# Nanobody mutations against a Pseudomonadota terminase

The starting design was a 113-residue nanobody (VHH) modelled against a mostly helical patch of a Pseudomonadota terminase, whose sequence here may be just one domain.

Target: MHLTKADLVAVERELCKRSLAHFARRAWHVLEPAAELKWGWALDAICLHLEAVTDGRITRLLMTVPPGSMKSLLTGVIWPAWEWGPRNMPEMRFVGTAHEEQLAIRDSRRCRDLIKSDWYQSLWPIELLSDLDGKREFGNTRKGVRQARSFTSMNVGRHTQNGLALCASVHPDAV

Starting nanobody: QVQLVESGGGLVQPGRSLRLSCAASGYDIRYDLIAWYRQAPGKQRELVASITSERITMYADSVKGRFTISRDNGKNTVYLQMNSLKPEDTAVYYCNVFLRDYWGQGTQVTVSS

Here is the predicted structure of the unmutated complex.
Amino acid sequence: MHLTKADLVAVERELCKRSLAHFARRAWHVLEPAAELKWGWALDAICLHLEAVTDGRITRLLMTVPPGSMKSLLTGVIWPAWEWGPRNMPEMRFVGTAHEEQLAIRDSRRCRDLIKSDWYQSLWPIELLSDLDGKREFGNTRKGVRQARSFTSMNVGRHTQNGLALCASVHPDAV
Amino acid sequence: QVQLVESGGGLVQPGRSLRLSCAASGYDIRYDLIAWYRQAPGKQRELVASITSERITMYADSVKGRFTISRDNGKNTVYLQMNSLKPEDTAVYYCNVFLRDYWGQGTQVTVSS
Repeated sequence: MHLTKADLVAVERELCKRSLAHFARRAWHVLEPAAELKWGWALDAICLHLEAVTDGRITRLLMTVPPGSMKSLLTGVIWPAWEWGPRNMPEMRFVGTAHEEQLAIRDSRRCRDLIKSDWYQSLWPIELLSDLDGKREFGNTRKGVRQARSFTSMNVGRHTQNGLALCASVHPDAV
Repeated sequence: QVQLVESGGGLVQPGRSLRLSCAASGYDIRYDLIAWYRQAPGKQRELVASITSERITMYADSVKGRFTISRDNGKNTVYLQMNSLKPEDTAVYYCNVFLRDYWGQGTQVTVSS
């Protein structure tokens, strides 16, 4: 029996499926190739809470995270991509919001770019809709949608239908 | 600038041991899957061993029980301990970072009487 690259792919798929934190650490290098990853217990805690939302053990979760932080990237970019690919929930719908439109669009773009990356596609070949593949909103061929919205001041991510998804909210006064 | 530097190769007699090192610079390997490949003259490069960030290891059947892969994240280095070497283990050994597909220059291992 020969050990092949396909065996490595299978292991990575399973580890990512079992752990948002594992997926996030892998995804970091796609999103921030030049930046050092600083991973601590706070990010582990956030990942466990987001997993609980995905698994239905928490139905409402509100987090306040600084814009541009790893915590914001984790909730607004990495978590939606994790549900679609590693968790095989491509039908999930996400809304990412921020008090500034440019911030909401940035996170949507980064999420789309992560999903389109060679790395992500080599593990989870999610097909994006060509007519819904923009900076503000994109969707996949299996009914999933990721939307960027701006509100005048405050933001709450919300999902419809049978799934609950909380996208990162940016609170200008909270850290 | 990312560099992977393999070292520890050499000429040894059958039955002896070598320890290969792969030292990374410009890239933190702590969270990545690292693999050792080898390529003998005239043959295709083959996967020998791998280790995940969770220290889950996999080995080719041809080296299982004789080779041990390990990592020292504090030194940003991965090792391949090669025991009971055989002439069939003669090859250039390369380390590889799976996520980014970075490769080292290789280190020659020659096992002959």

Numbering runs sequentially along each chain, not by an antibody scheme. All structures and binding changes here were computed, not measured.

The binder's framework residues L47 and D61 lay against the target's N-terminus. Binder L33, T52, I56, M58 and F98 covered a helical face running from target K5 to L15. Nearby, binder Y27, Y31, S53, E54 and L99 met a patch that included target H22, R25, R26, H29, L37 and W119. Each round mutated the best design so far, the incumbent.

## 1. F98->R

Binder F98, in CDR3, rested on target K5, L8, V9 and E12. The mutation was predicted to underperform the incumbent by a wide margin. The model could not place the variant reliably. Arginine probably made a poor cover for the nonpolar L8 and V9, and brought positive charge toward K5.

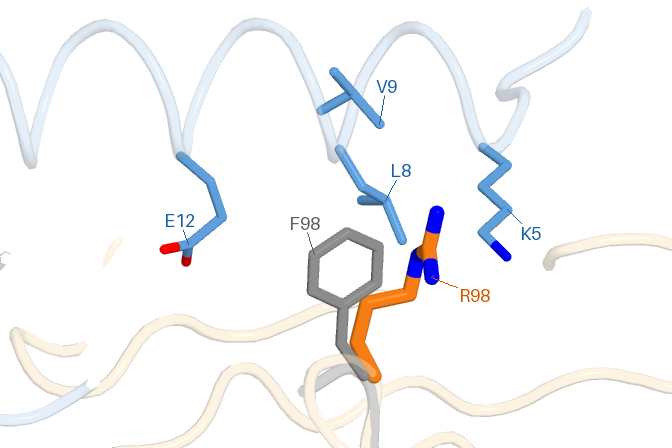
F98->R laid onto the earlier pose by target K5, L8, V9 and E12, with the old side chain gray, the new one orange and target residues blue. Here and below, any dashes link polar atoms that lie close in one sampled model; some don't hold up in repeat predictions, and the text doesn't count them.

## 2. S50->L

Binder S50, in CDR2, only grazed target L8. Against the incumbent, the leucine variant lost heavily on predicted affinity. No dependable pose emerged. Leucine suits a nonpolar neighbour chemically, so lack of room was the likelier problem.

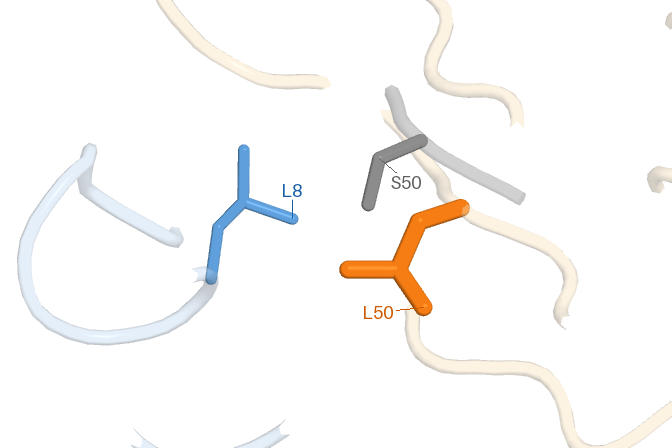
S50->L beside target L8.

## 3. L33->R

Binder L33, in CDR1, lay against target L8 and E12. With arginine there, predicted binding worsened sharply, and the binder's placement became uncertain. Arginine could in principle pair with E12, but a long, charged side chain may have been hard to accommodate beside L8.

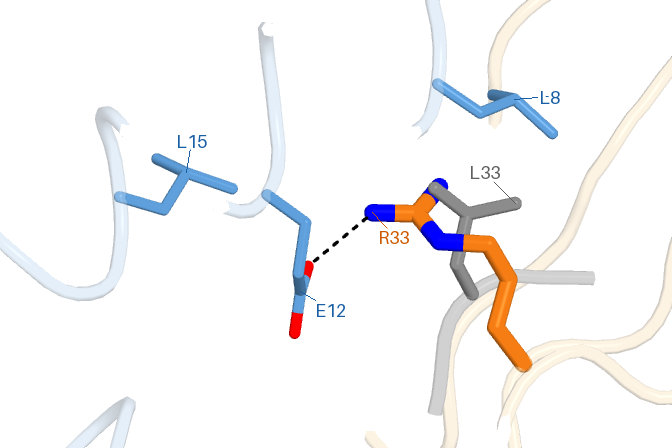
L33->R with target L8, E12 and L15.

## 4. I56->L

Binder I56, in CDR2, leaned on target L15. The mutation roughly matched the incumbent in predicted binding and was not kept. L56 only brushed target V11, and binder S53 lost its hydrogen bond to target R26. Neither contact appeared to be decisive.

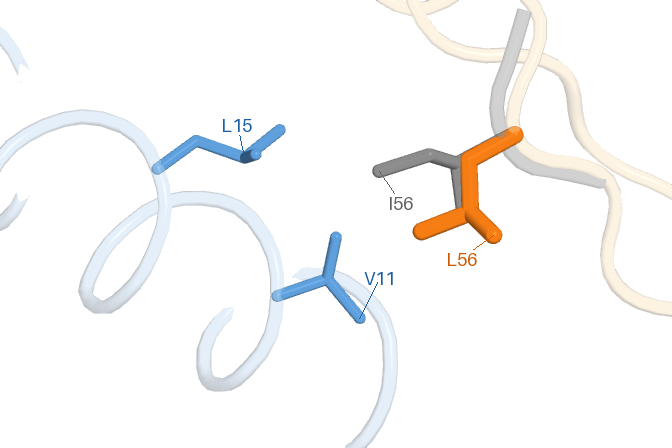
I56->L near target V11 and L15.

## 5. Y31->F

Binder Y31, in CDR1, packed against target R25 and L37 while its backbone hydrogen-bonded to R26. The phenylalanine variant won on predicted affinity and became the incumbent.

F31 kept all those contacts. Binder E54 replaced I56 against target L15, and the bond from binder S53 to target R26 disappeared. The contacts did not clearly explain the gain, though dropping the hydroxyl may have made the ring cheaper to bury.

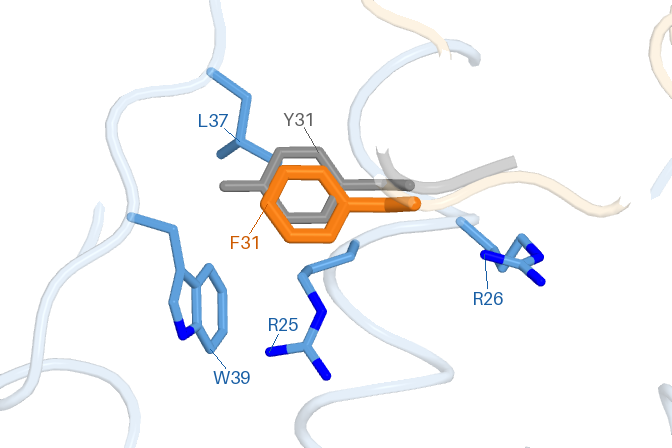
Y31->F among target R25, R26, L37 and W39.

## 6. F31->I

The ring of binder F31 sat on target R25 and L37. Predicted binding worsened greatly with isoleucine, so F31 stayed.

I31 kept the backbone bond to target R26 but left R25 and L37 for H29. Binder S53 regained its bond to R26, while binder Y27, L99 and R100 lost contacts with target H29, L123 and R26, respectively. A flat ring, as in tyrosine or phenylalanine, apparently reached surfaces that a short, branched side chain could not.

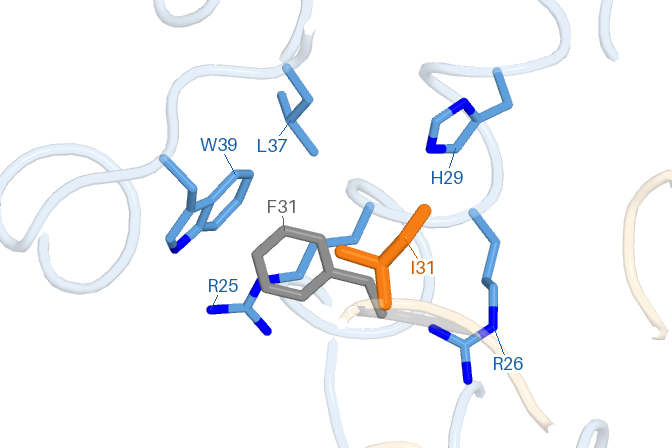
F31->I with target R25, R26, H29, L37 and W39.

## 7. L33->D

Binder L33 still touched target L8 and E12. Aspartate was predicted to fall far short of the incumbent and was dropped. D33 formed a salt bridge with target R26 but sat close to the like-charged E12, which binder F98 no longer touched. Repulsion and the cost of burying a charge probably outweighed the bridge.

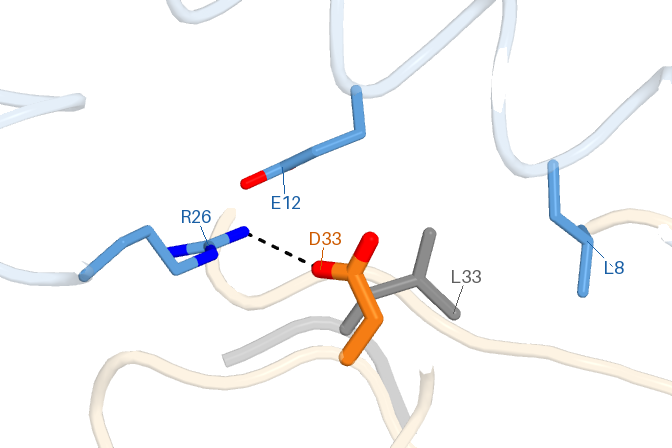
L33->D with target L8, E12 and R26.

## 8. A35->W

Binder A35, in CDR1, made only glancing contact with target L8. The tryptophan variant lost to the incumbent by a large margin in predicted affinity. It had no trustworthy pose, plausibly because the bulky ring could not fit between the nanobody and the helix.

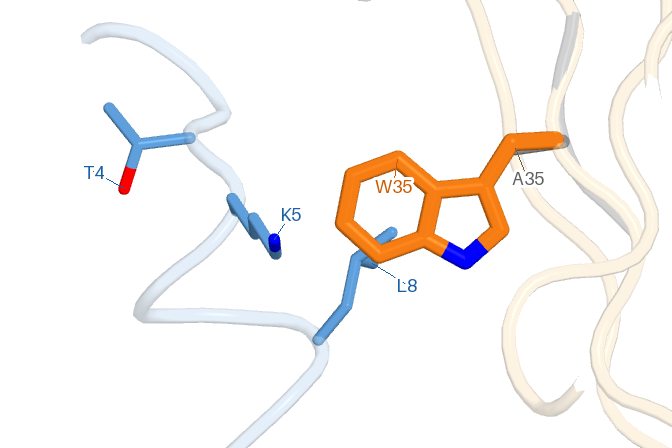
A35->W laid onto the earlier pose near target T4, K5 and L8.

## 9. L33->A + M58->Q

Binder L33 contacted target L8 and E12, and binder M58, in CDR2, covered target L3, L8 and V11. With both mutations, predicted binding improved, and the pair was carried forward.

A33 had no consistent target contact. Q58 stayed on target L3 and hydrogen-bonded to the backbone of D7. Binder D32 gained packing and a salt bridge with target R26, binder I56 returned to target L15, and binder F31 lost its backbone bond to R26. A small, neutral residue at 33 may have let CDR1 settle, or the amide at 58 may have helped anchor CDR2. Neither mutation was tested alone, so neither could be credited.

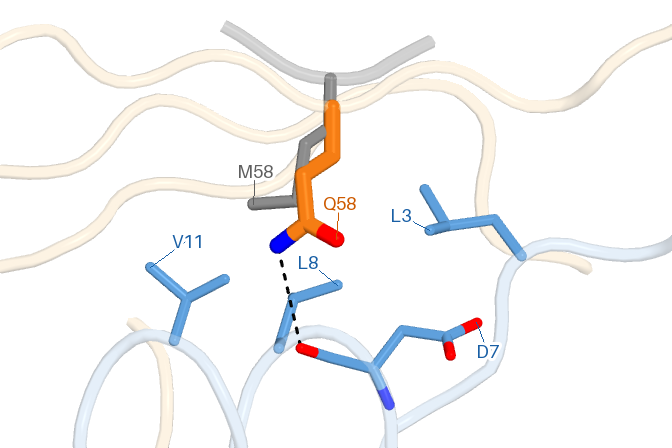
M58->Q with target L3, D7, L8 and V11.

## 10. D32->E

Binder D32, in CDR1, packed against target R26 and formed a salt bridge with it. Glutamate was predicted to outperform the incumbent and took its place.

Binder E32 kept the bridge without the packing. Binder Y102 gained packing and a hydrogen bond with target H29, while binder F98 lost a backbone bond to R26. The longer acid may have held R26 from a distance that let CDR3 sit better against H29.

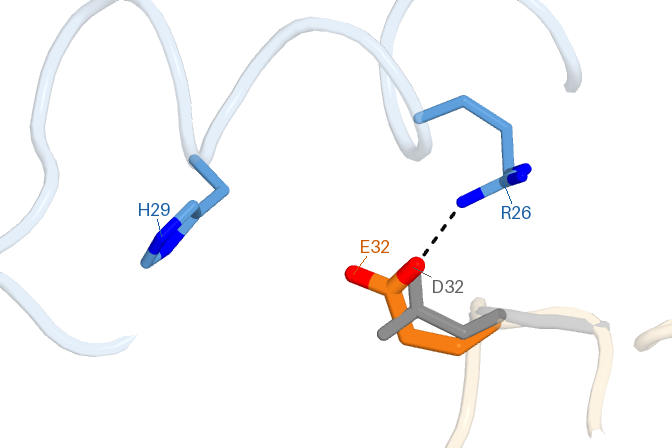
D32->E near target R26 and H29.

## 11. R100->L

Binder R100, in CDR3, lay on target H29 and W119 and hydrogen-bonded to the backbone of R26, close to that residue's own positive charge. Against the incumbent, the leucine variant lost on predicted affinity.

L100 kept only the H29 contact. Binder Y102 came away from H29, although binder E54 gained a hydrogen bond to target H22. Relieving the repulsion apparently did not repay the loss of arginine's reach and polar end.

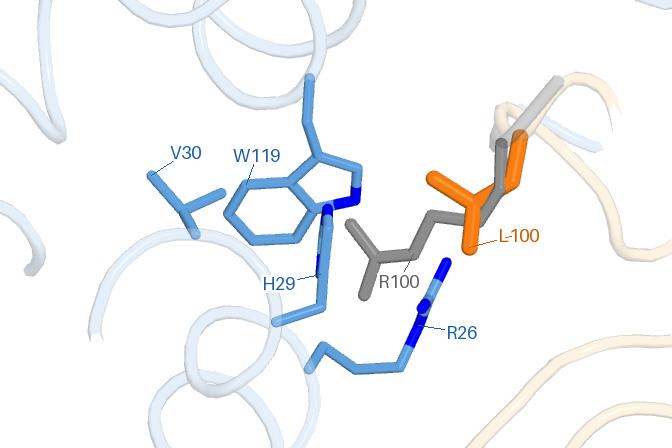
R100->L with target R26, H29, V30 and W119.

## 12. S50->R

In the incumbent, binder S50 now sat against target L8. Predicted binding worsened steeply with arginine, and the model settled on no convincing pose. As with leucine, size was the likely obstacle, here compounded by a charge facing a nonpolar surface.

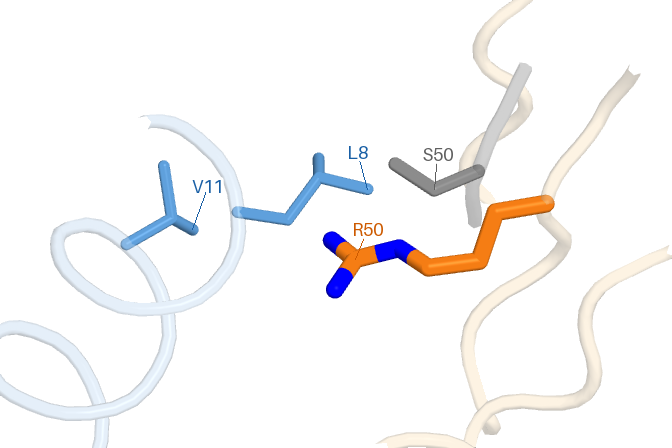
S50->R by target L8 and V11.

## 13. S50->K

Binder S50, still against target L8, was changed to lysine. This mutation was predicted to underperform the incumbent severely, again with an unreliable pose. Larger side chains had now fared badly here whether charged or nonpolar, which suggested a tight space.

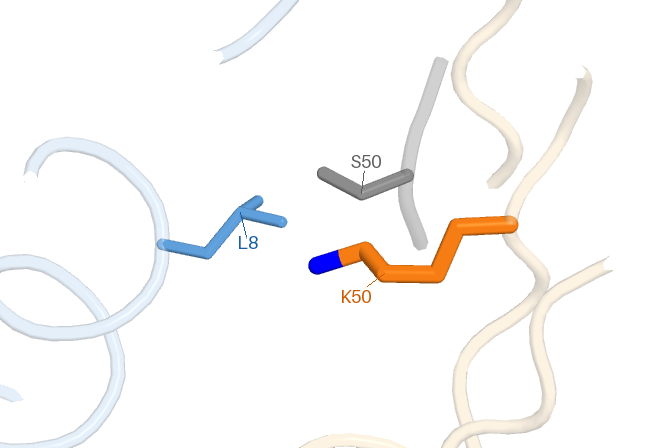
S50->K beside target L8.

## 14. R100->Y

Binder R100 bonded to the backbone of target R26 and packed on H29 and W119. The tyrosine variant trailed the incumbent in predicted affinity, so arginine stayed.

Y100 preserved those contacts, added target V30 and removed the like-charge pairing, so the contacts did not explain the loss. Since leucine also lost, arginine's particular shape or charge may have mattered.

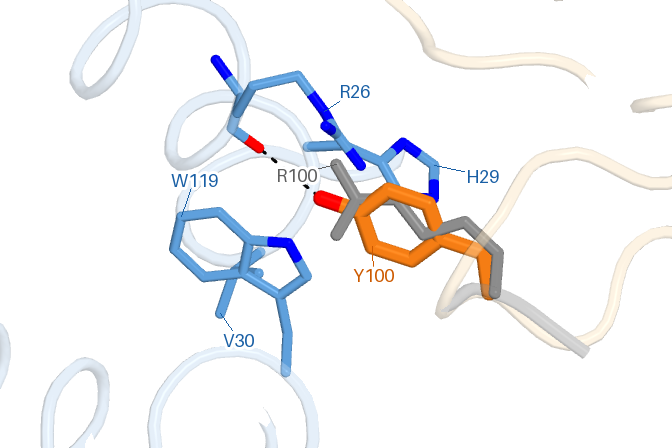
R100->Y with target R26, H29, V30 and W119.

## 15. Y27->R

Binder Y27, in CDR1, rested on target H29. With arginine, predicted binding held about steady, and the incumbent remained.

R27 kept H29, added packing on target P33 and hydrogen-bonded to the backbones of P33 and A35. Binder E54 also bonded to target H22. The new bonds from R27 may have done little more than replace bonds to water.

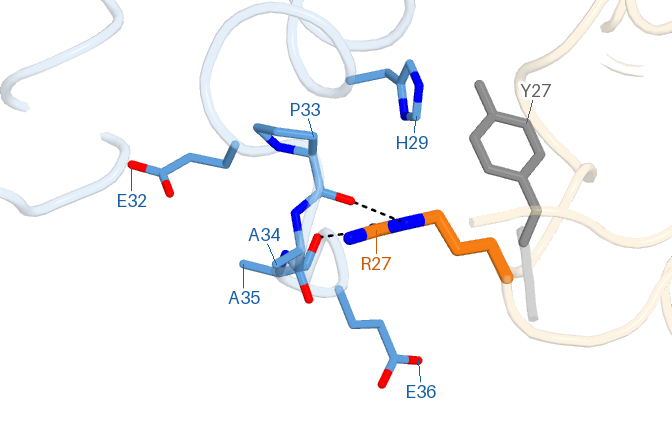
Y27->R by target H29 and the stretch from target E32 to E36.

## The resulting design

The best design came from round 10 and carried Y31->F + D32->E + L33->A + M58->Q. Its predicted binding was far better than the starting design's, and its interface was modelled with confidence.

Final nanobody: QVQLVESGGGLVQPGRSLRLSCAASGYDIRFEAIAWYRQAPGKQRELVASITSERITQYADSVKGRFTISRDNGKNTVYLQMNSLKPEDTAVYYCNVFLRDYWGQGTQVTVSS

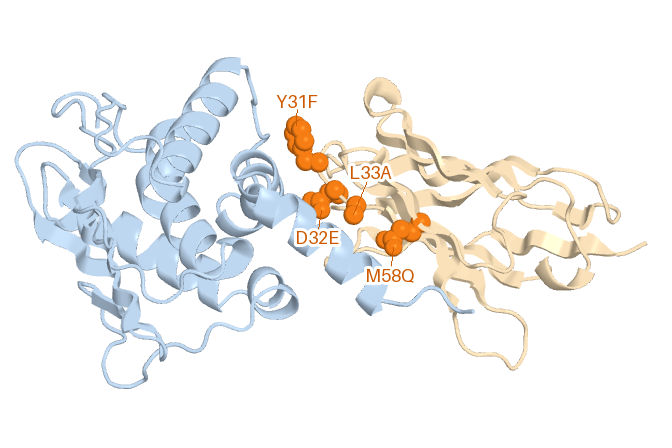
The final complex, with the target pale blue, the binder pale orange and side chains that differ from the start as orange spheres.

## What the predictions favor

Along the target's N-terminal helix, the predictions favored close, uncharged packing. Binder F98 covered target K5, L8 and V9, while binder L47, T52 and I56 added contacts from L3 to L15. Leucine served about as well as isoleucine at 56. Binder positions 35 and 50, both facing target L8, did best with their original small side chains. Alanine at 33 and glutamine at 58 were favored as a pair.

Around target R25, R26 and H29, the predictions favored an aromatic ring at binder 31, preferably phenylalanine, and glutamate over aspartate at 32 to pair with R26. Arginine was preferred at binder 100 despite the neighbouring positive charge. Binder L99 against target W119 and L123, Y102 against H29, and E54 paired with R25 also contributed contacts but were never varied. Binder position 27 accepted tyrosine or arginine.

The changes to avoid were bulk at binder 35 or 50, either charge at 33, and loss of the ring at 31 or 98. Extra contacts alone did not guarantee better predicted binding.